# Fitting a helical minibinder to an NfeD-like protein

The starting design was a 72-residue minibinder whose two helices lay against a largely helical surface of its target, an NfeD-like C-terminal domain-containing protein. All structures and binding effects described here were computed, and none was measured.

Target sequence: MTPLIRYSLLQLPGLLLIASLGWWAWSSGWVSAGTAVALFLVWLLKDALLYPLYRPALERQVPCGGQALVGRHATVITALHPVGRVRVDGESWRARSAHGEPVPAGRGVRVIDAEGLTLTVEPID

Starting binder sequence: GPPSPRAQAYLEREARELKESKENLEKMKEIAEILKEALEAAGDDGEAAFIIGSLYLDMLRHIAIMEALINA

In silico complex, binder last:
Amino acid sequence: MTPLIRYSLLQLPGLLLIASLGWWAWSSGWVSAGTAVALFLVWLLKDALLYPLYRPALERQVPCGGQALVGRHATVITALHPVGRVRVDGESWRARSAHGEPVPAGRGVRVIDAEGLTLTVEPID
Amino acid sequence: GPPSPRAQAYLEREARELKESKENLEKMKEIAEILKEALEAAGDDGEAAFIIGSLYLDMLRHIAIMEALINA
């Protein structure tokens, strides 16, 4: 899911709230229609201007398959020659060494990427 | 041995993105303070207070979301 789509989904409750509040305030005679429309437009502009501030944080949070494990430390269970298995958070995952190097069982590694259910790892040293 | 260039580049990118996110959170808090001061300056103007107050509360919502994203 792209960062833009994630950001848009996070703003939906706020957009629904302000649209409902604006409609209520106008229908109750508390504000003019022009004020209600202006508030909604300012709200949309405000959300558009805040997106760049969110972008780095949203890019860190791209989970799918093994991607949620990127950046985690793991222990090699089955030696990587260059494919084997590692343990991350108590769970066994298929893993490949990043440069095709052999990595013996028991070695600490870091998950640097994932493709589907296969992790790409490198030795921590 | 030292980390590979790819692993080092990944760690540097992640650290940079976290640092930028925290800096942006501080900017959001500064914006919230400006909105709070503007709300106090609005005084008895009900429409201005409604608009500015709504924006202030929404900025507090943005700050909460951003804190959750940074700490996740």

Target residues are identified as such throughout; all others belong to the binder.

Helix 2 supplied most of the interface. Near its beginning, F50, I51 and L55 covered target L21, L39 and V42. In the middle, D58 formed a salt bridge with target K46, while H62 hydrogen-bonded to target K46, D47 and Y54. Farther along, I65, M66 and L69 gathered around target Y54.

On helix 1, S21 and N24 hydrogen-bonded to the target backbone, M28 touched target L53 and Y54, and E17 lay beside target E59 and R60. Each variant was compared with its parent, the best design up to that point.

## 1. E47->Q, F50->M and H62->R

The combined E47->Q, F50->M and H62->R substitutions reduced predicted affinity for the target. In the parent, E47 hydrogen-bonded to target T35, F50 rested on target L21 and L39, and H62 occupied the polar centre of the site. The variant could not be placed reliably, so its new contacts were unknown and no single mutation could be blamed. The starting design remained the parent.

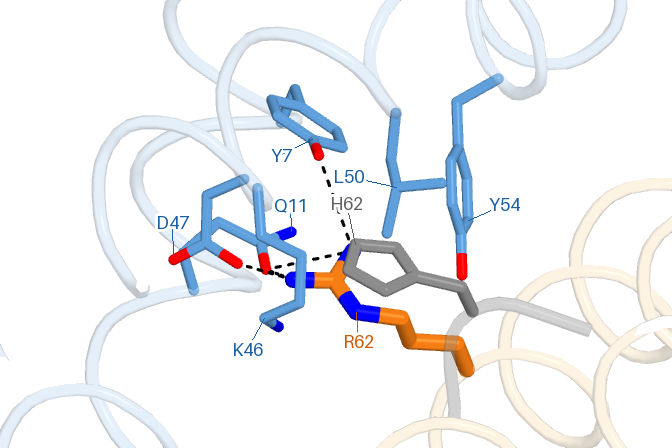
H62->R is shown with target Y7, Q11, K46, D47, L50 and Y54, with the old side chain gray, the new one orange and target residues blue. In every panel, a dashed line is a polar contact in that particular model; the text counts only contacts that most of the models share.

## 2. M66->K

Variant M66->K behaved in the predictions as a severely compromised binder. M66 had nestled against target Y54 and A57, whereas the lysine variant had no dependable binding geometry. Lysine resembles methionine in length, but burying its charged tip against a largely nonpolar surface was probably costly. The mutation was discarded.

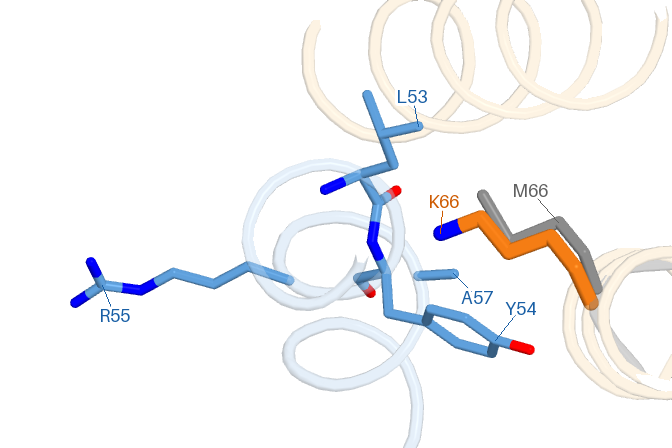
M66->K is shown with target L53, Y54, R55 and A57, with the variant laid onto the parent's pose.

## 3. E17->L

It seemed that E17->L left predicted affinity for the target far higher. E17 had touched target R60 while holding its negative charge near that of target E59. L17 packed against target P56, E59 and R60.

The likely explanation was that leucine removed a repulsion and fitted the nonpolar surface offered by proline and the carbon stems of the charged residues. A charged patch need not call for a charged partner. This variant became the parent.

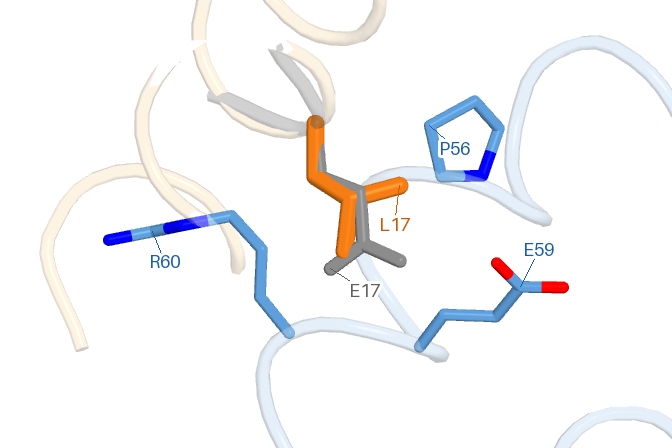
E17->L is shown with target P56, E59 and R60, with the old binder laid onto the new pose.

## 4. L17->N, D58->Q and A72->E

Next to the parent, the variant with L17->N, D58->Q and A72->E was predicted to bind worse. N17 still reached target P56 and R60, but not target E59. Q58 stayed against target W43 but lost the salt bridge to target K46. Nearby, M59 left target L50, and H62 lost its hydrogen bond to target D47 and its backbone hydrogen bond with target Y54.

A new hydrogen bond from E72 to target Q61 apparently did not compensate, although the individual effects could not be separated. The parent was retained.

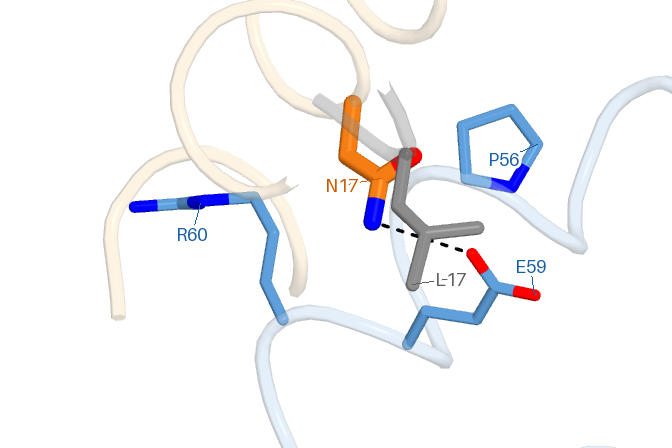
L17->N is shown with target P56, E59 and R60.

## 5. E30->R

The mutation E30->R left computed affinity essentially as it was. Neither side chain made lasting contact with the target, which probably explained why even a charge reversal was tolerated. It was not adopted.

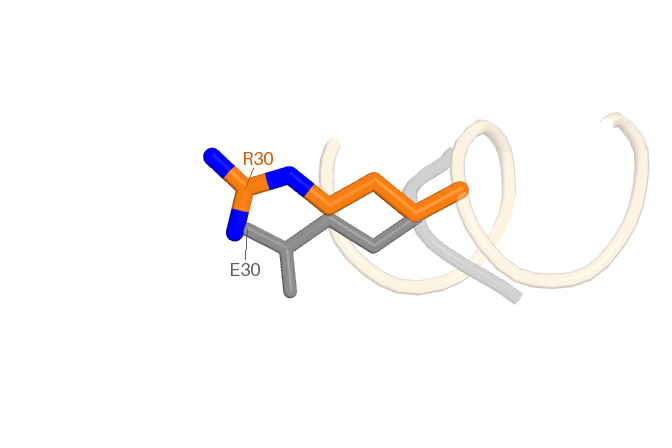
E30->R is shown with no target residue close enough to draw.

## 6. R6->Y, Y10->E and L18->A

Together, the R6->Y, Y10->E and L18->A substitutions reduced modelled affinity. In the current parent, R6 paired with target E91 and leaned on target W93. Y10 lay against target loop residues C64, G65, G116 and L117, and L18 met target R60.

Afterwards, Y6 had no stable contact, E10 only grazed target C64, and A18 scarcely reached target R60. The loss of packing along helix 1 plausibly accounted for the decline, and the variant was set aside.

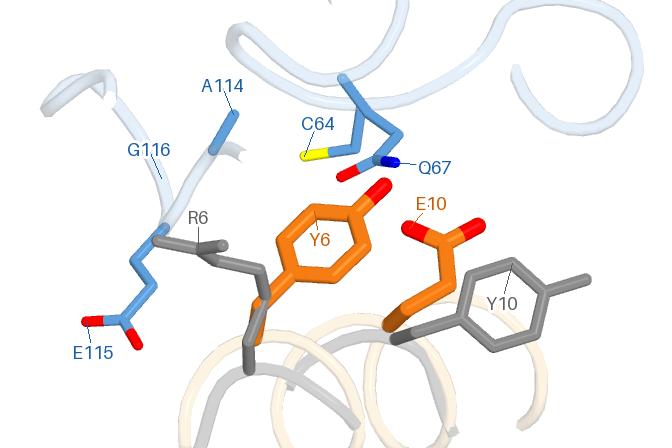
R6->Y and Y10->E are shown with target C64, Q67, A114, E115 and G116, with the old binder laid onto the new pose.

## 7. S54->N

Variant S54->N behaved computationally as a binder equivalent to the parent. Serine and asparagine both merely brushed target W43. H62 lost its hydrogen bond to target D47 without evident cost. The parent kept S54.

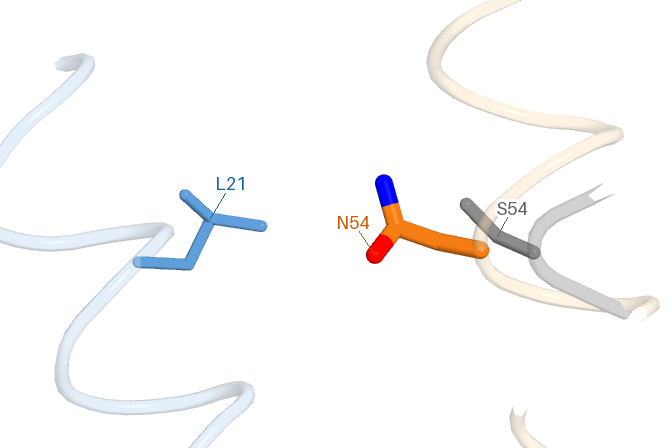
S54->N is shown with target L21.

## 8. R6->E, L11->D and I65->G

It appeared that R6->E, L11->D and I65->G left predicted affinity lower. R6 had engaged target E91 and W93, L11 had touched target L117, and I65 had spanned target L10 and Y54. None of the replacements maintained contact.

Acidic residues are poor partners for glutamate or leucine, and glycine both removes packing and tends to destabilize a helix. Any of these effects could have contributed, and the mutations were dropped.

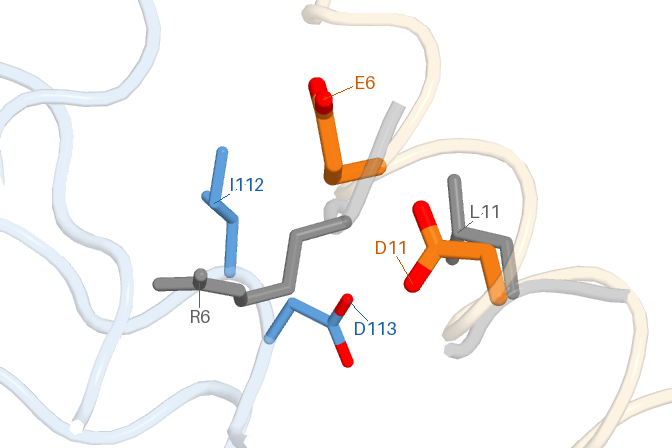
R6->E and L11->D are shown with target I112 and D113, with the old binder laid onto the new pose.

## 9. S21->A

Next to the parent, the S21->A variant was predicted to bind about equally well. Serine's hydrogen bond to the backbone of target A57 disappeared, while alanine sat against target P56 and A57. The added packing may have balanced the loss, or the bond may have been worth little. S21 was retained.

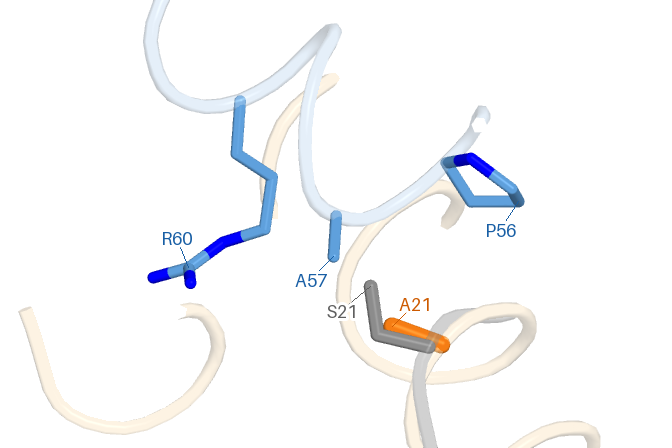
S21->A is shown with target P56, A57 and R60.

## 10. H62->K

The mutation H62->K left expected affinity about the same. Like histidine, lysine lay against target L50 and Y54 and kept the backbone hydrogen bond with the latter. It traded histidine's side-chain hydrogen bonds for a salt bridge with target D47 and a hydrogen bond to target Q11, but came near the positive charge of target K46. These changes, with some added packing elsewhere on helix 2, seemed to balance out. H62 stayed.

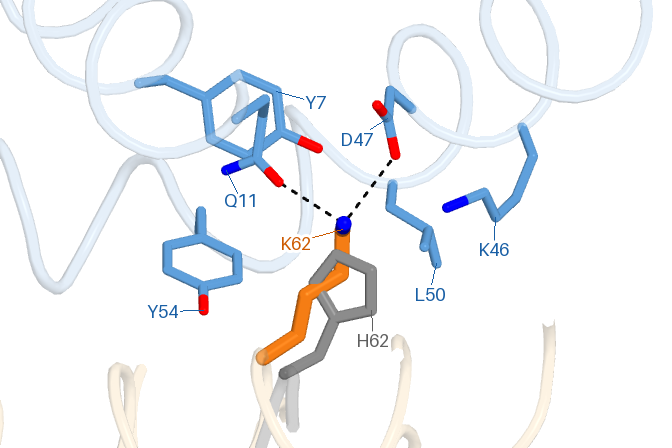
H62->K is shown with target Y7, Q11, K46, D47, L50 and Y54.

## 11. P5->S

The P5->S substitution was neutral with respect to predicted affinity. Proline had hardly reached target E91, whereas serine hydrogen-bonded to it. Bonds at an interface's edge compete with water, which may explain the lack of benefit. The parent was unchanged.

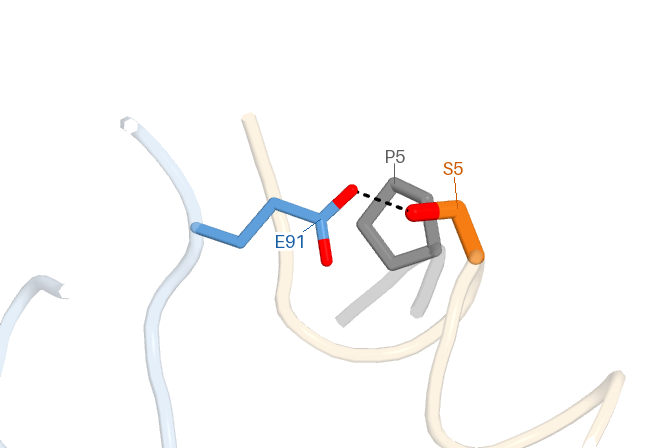
P5->S is shown with target E91.

## 12. I65->V

Variant I65->V behaved in the modelling much like the parent. The shorter valine no longer reached target L10 but still met target Y54, and H62 lost its bond to target D47. Nonpolar contact with the tyrosine was perhaps sufficient here. The mutation was not carried forward.

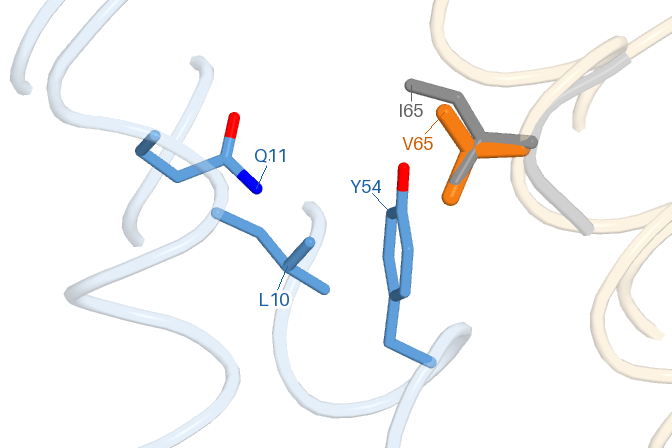
I65->V is shown with target L10, Q11 and Y54.

## 13. R61->F

It seemed that R61->F left computed affinity where it was. R61 had hydrogen-bonded to target Q11 while sitting near the like charge of target K46; F61 made no persistent contact. Elsewhere, F50 and I51 gained packing against target V31 and T35, respectively, while M28 lost touch with target Y54. Gains and losses may have cancelled, and R61 was kept.

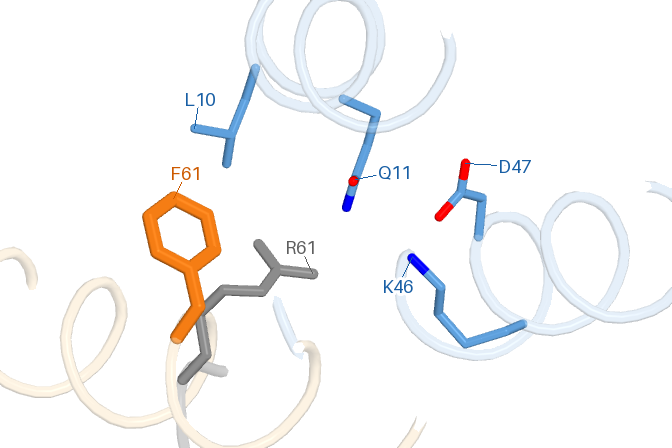
R61->F is shown with target L10, Q11, K46 and D47.

## 14. S54->N, L60->F and I65->M

Next to the parent, the variant with S54->N, L60->F and I65->M was predicted to bind better. Where S54 had only brushed target W43, N54 packed against target I18. M65 preserved isoleucine's contacts with target L10 and Y54, and position 60 had no sustained target contact before or after. New packing also appeared between K27 and target L53, F50 and target V31, and I51 and target T35.

These scattered gains suggested a subtle reseating of the binder. S54->N had been neutral alone, so the benefit presumably required at least one of the other mutations, but neither was tested in isolation. All three passed into the new parent.

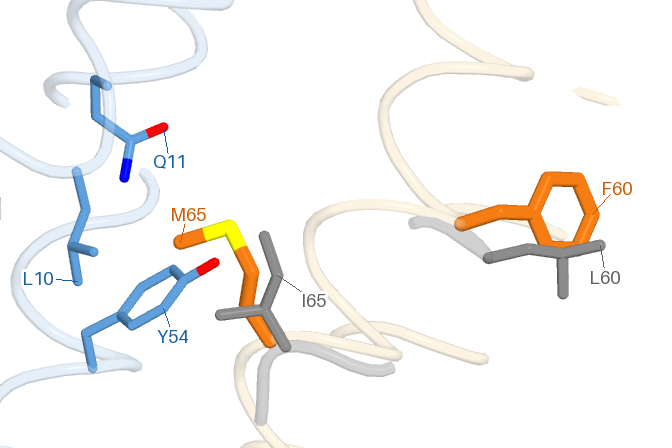
I65->M and L60->F are shown with target L10, Q11 and Y54.

## 15. E37->K

The mutation E37->K left predicted affinity as it stood. Neither glutamate nor lysine engaged the target consistently from this part of helix 1, so the charge probably mattered little. The parent kept E37.

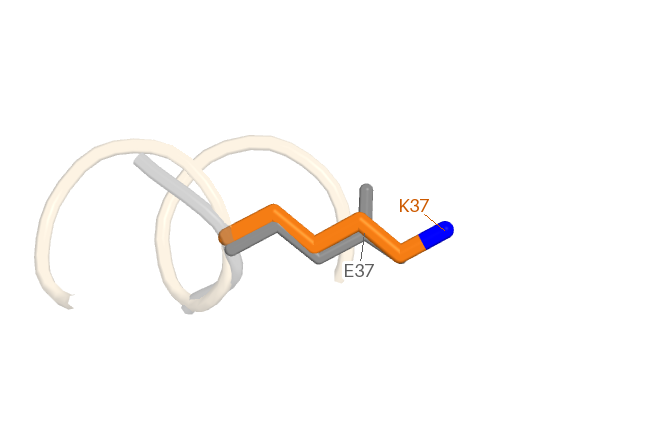
E37->K is shown with no target residue near enough to draw.

## 16. A7->G, E30->R and E37->K

The A7->G, E30->R and E37->K substitutions were jointly neutral with respect to modelled affinity. A7 had rested on target L117, which G7 only skimmed, and both charge reversals again lay outside the interface. The small alanine contact appeared dispensable. None of the mutations was adopted.

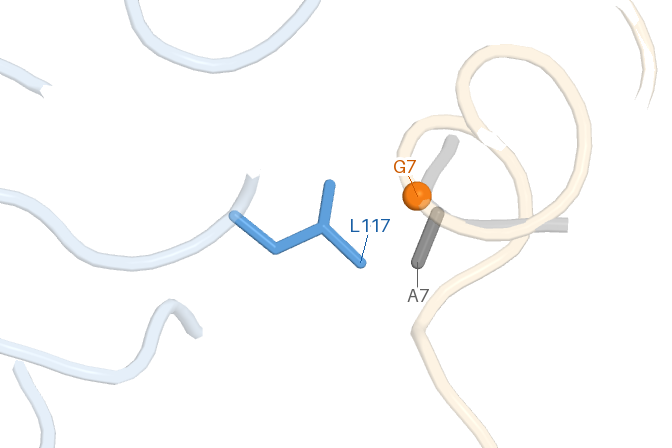
A7->G is shown with target L117.

## 17. R6->I

Variant R6->I behaved in the predictions as the parent's equal. Isoleucine gave up the salt bridge to target E91 but lay against both target E91 and W93. Covering this surface may therefore have served as well as pairing with its charge. R6 remained.

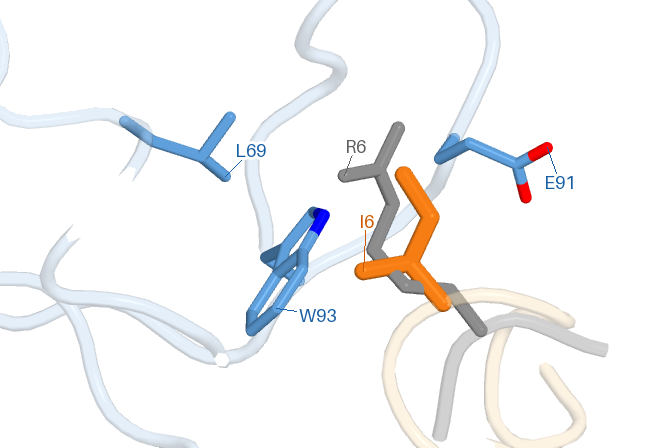
R6->I is shown with target L69, E91 and W93.

## 18. F50->Y, D58->P and I70->Y

It appeared that F50->Y, D58->P and I70->Y left predicted affinity far lower. In the parent, F50 covered target L21, V31 and L39, D58 engaged target W43 and K46, and I70 made a backbone hydrogen bond with target R60. No trustworthy arrangement of the variant complex emerged.

Proline in the middle of helix 2 was a natural suspect, since it breaks helical hydrogen bonding and cannot form the salt bridge. Either tyrosine might also have fitted poorly, so the cause remained unresolved. The variant was rejected.

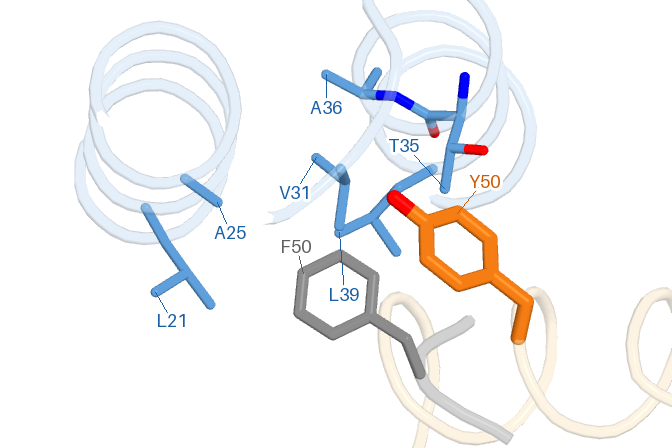
F50->Y is shown with target L21, A25, V31, T35, A36 and L39, with the variant laid onto the parent's pose.

## 19. I70->T

Next to the parent, the I70->T variant was expected to bind about equally well. The backbone hydrogen bond with target R60 survived, consistent with an interaction that needs no particular side chain. A72 gained a similar bond, while S21 lost its bond to the backbone of target A57. The parent was retained.

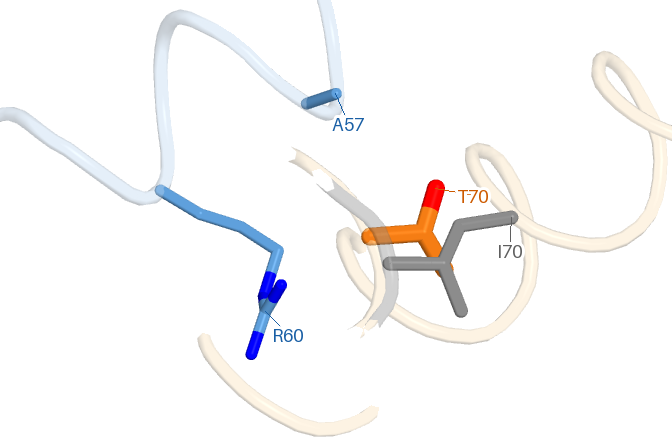
I70->T is shown with target A57 and R60.

## The resulting design and what the target favors

The best design was variant 14, which carried E17->L, S54->N, L60->F and I65->M. It was predicted to bind far better than the start, and its interface was modelled with confidence.

Final binder sequence: GPPSPRAQAYLEREARLLKESKENLEKMKEIAEILKEALEAAGDDGEAAFIIGNLYLDMFRHIAMMEALINA

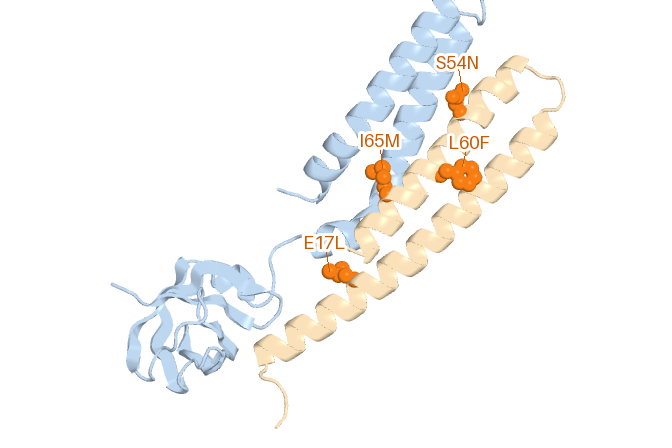
The whole final complex is shown with the target pale blue, the binder pale orange and the side chains that differ from the start as orange spheres.

On helix 1, the predictions most clearly favored leucine over glutamate at position 17, against target P56, E59 and R60. The best design also kept an aromatic Y10 against the target loops and a large side chain, arginine or equally isoleucine, suited position 6 beside target E91 and W93. Small serine or alanine served at position 21.

On helix 2, the favored designs set nonpolar F50 and I51 against the patch around target L39, and surrounded target Y54 with nonpolar residues at 65, 66 and 69. Between these patches, target K46 and D47 were met by an acidic D58 and by histidine or lysine at 62. N54, F60 and M65 were favored as a set.

The predictions argued most directly against negative charge at 17 and lysine at 66. Combined mutations also cautioned, less specifically, against proline or glycine within helix 2 and acidic replacements at 6, 10 and 11. An extra hydrogen bond at the rim and charge reversals outside the interface brought no predicted gain. Overall, the predictions favored nonpolar packing along both helices, with complementary polar residues at the centre.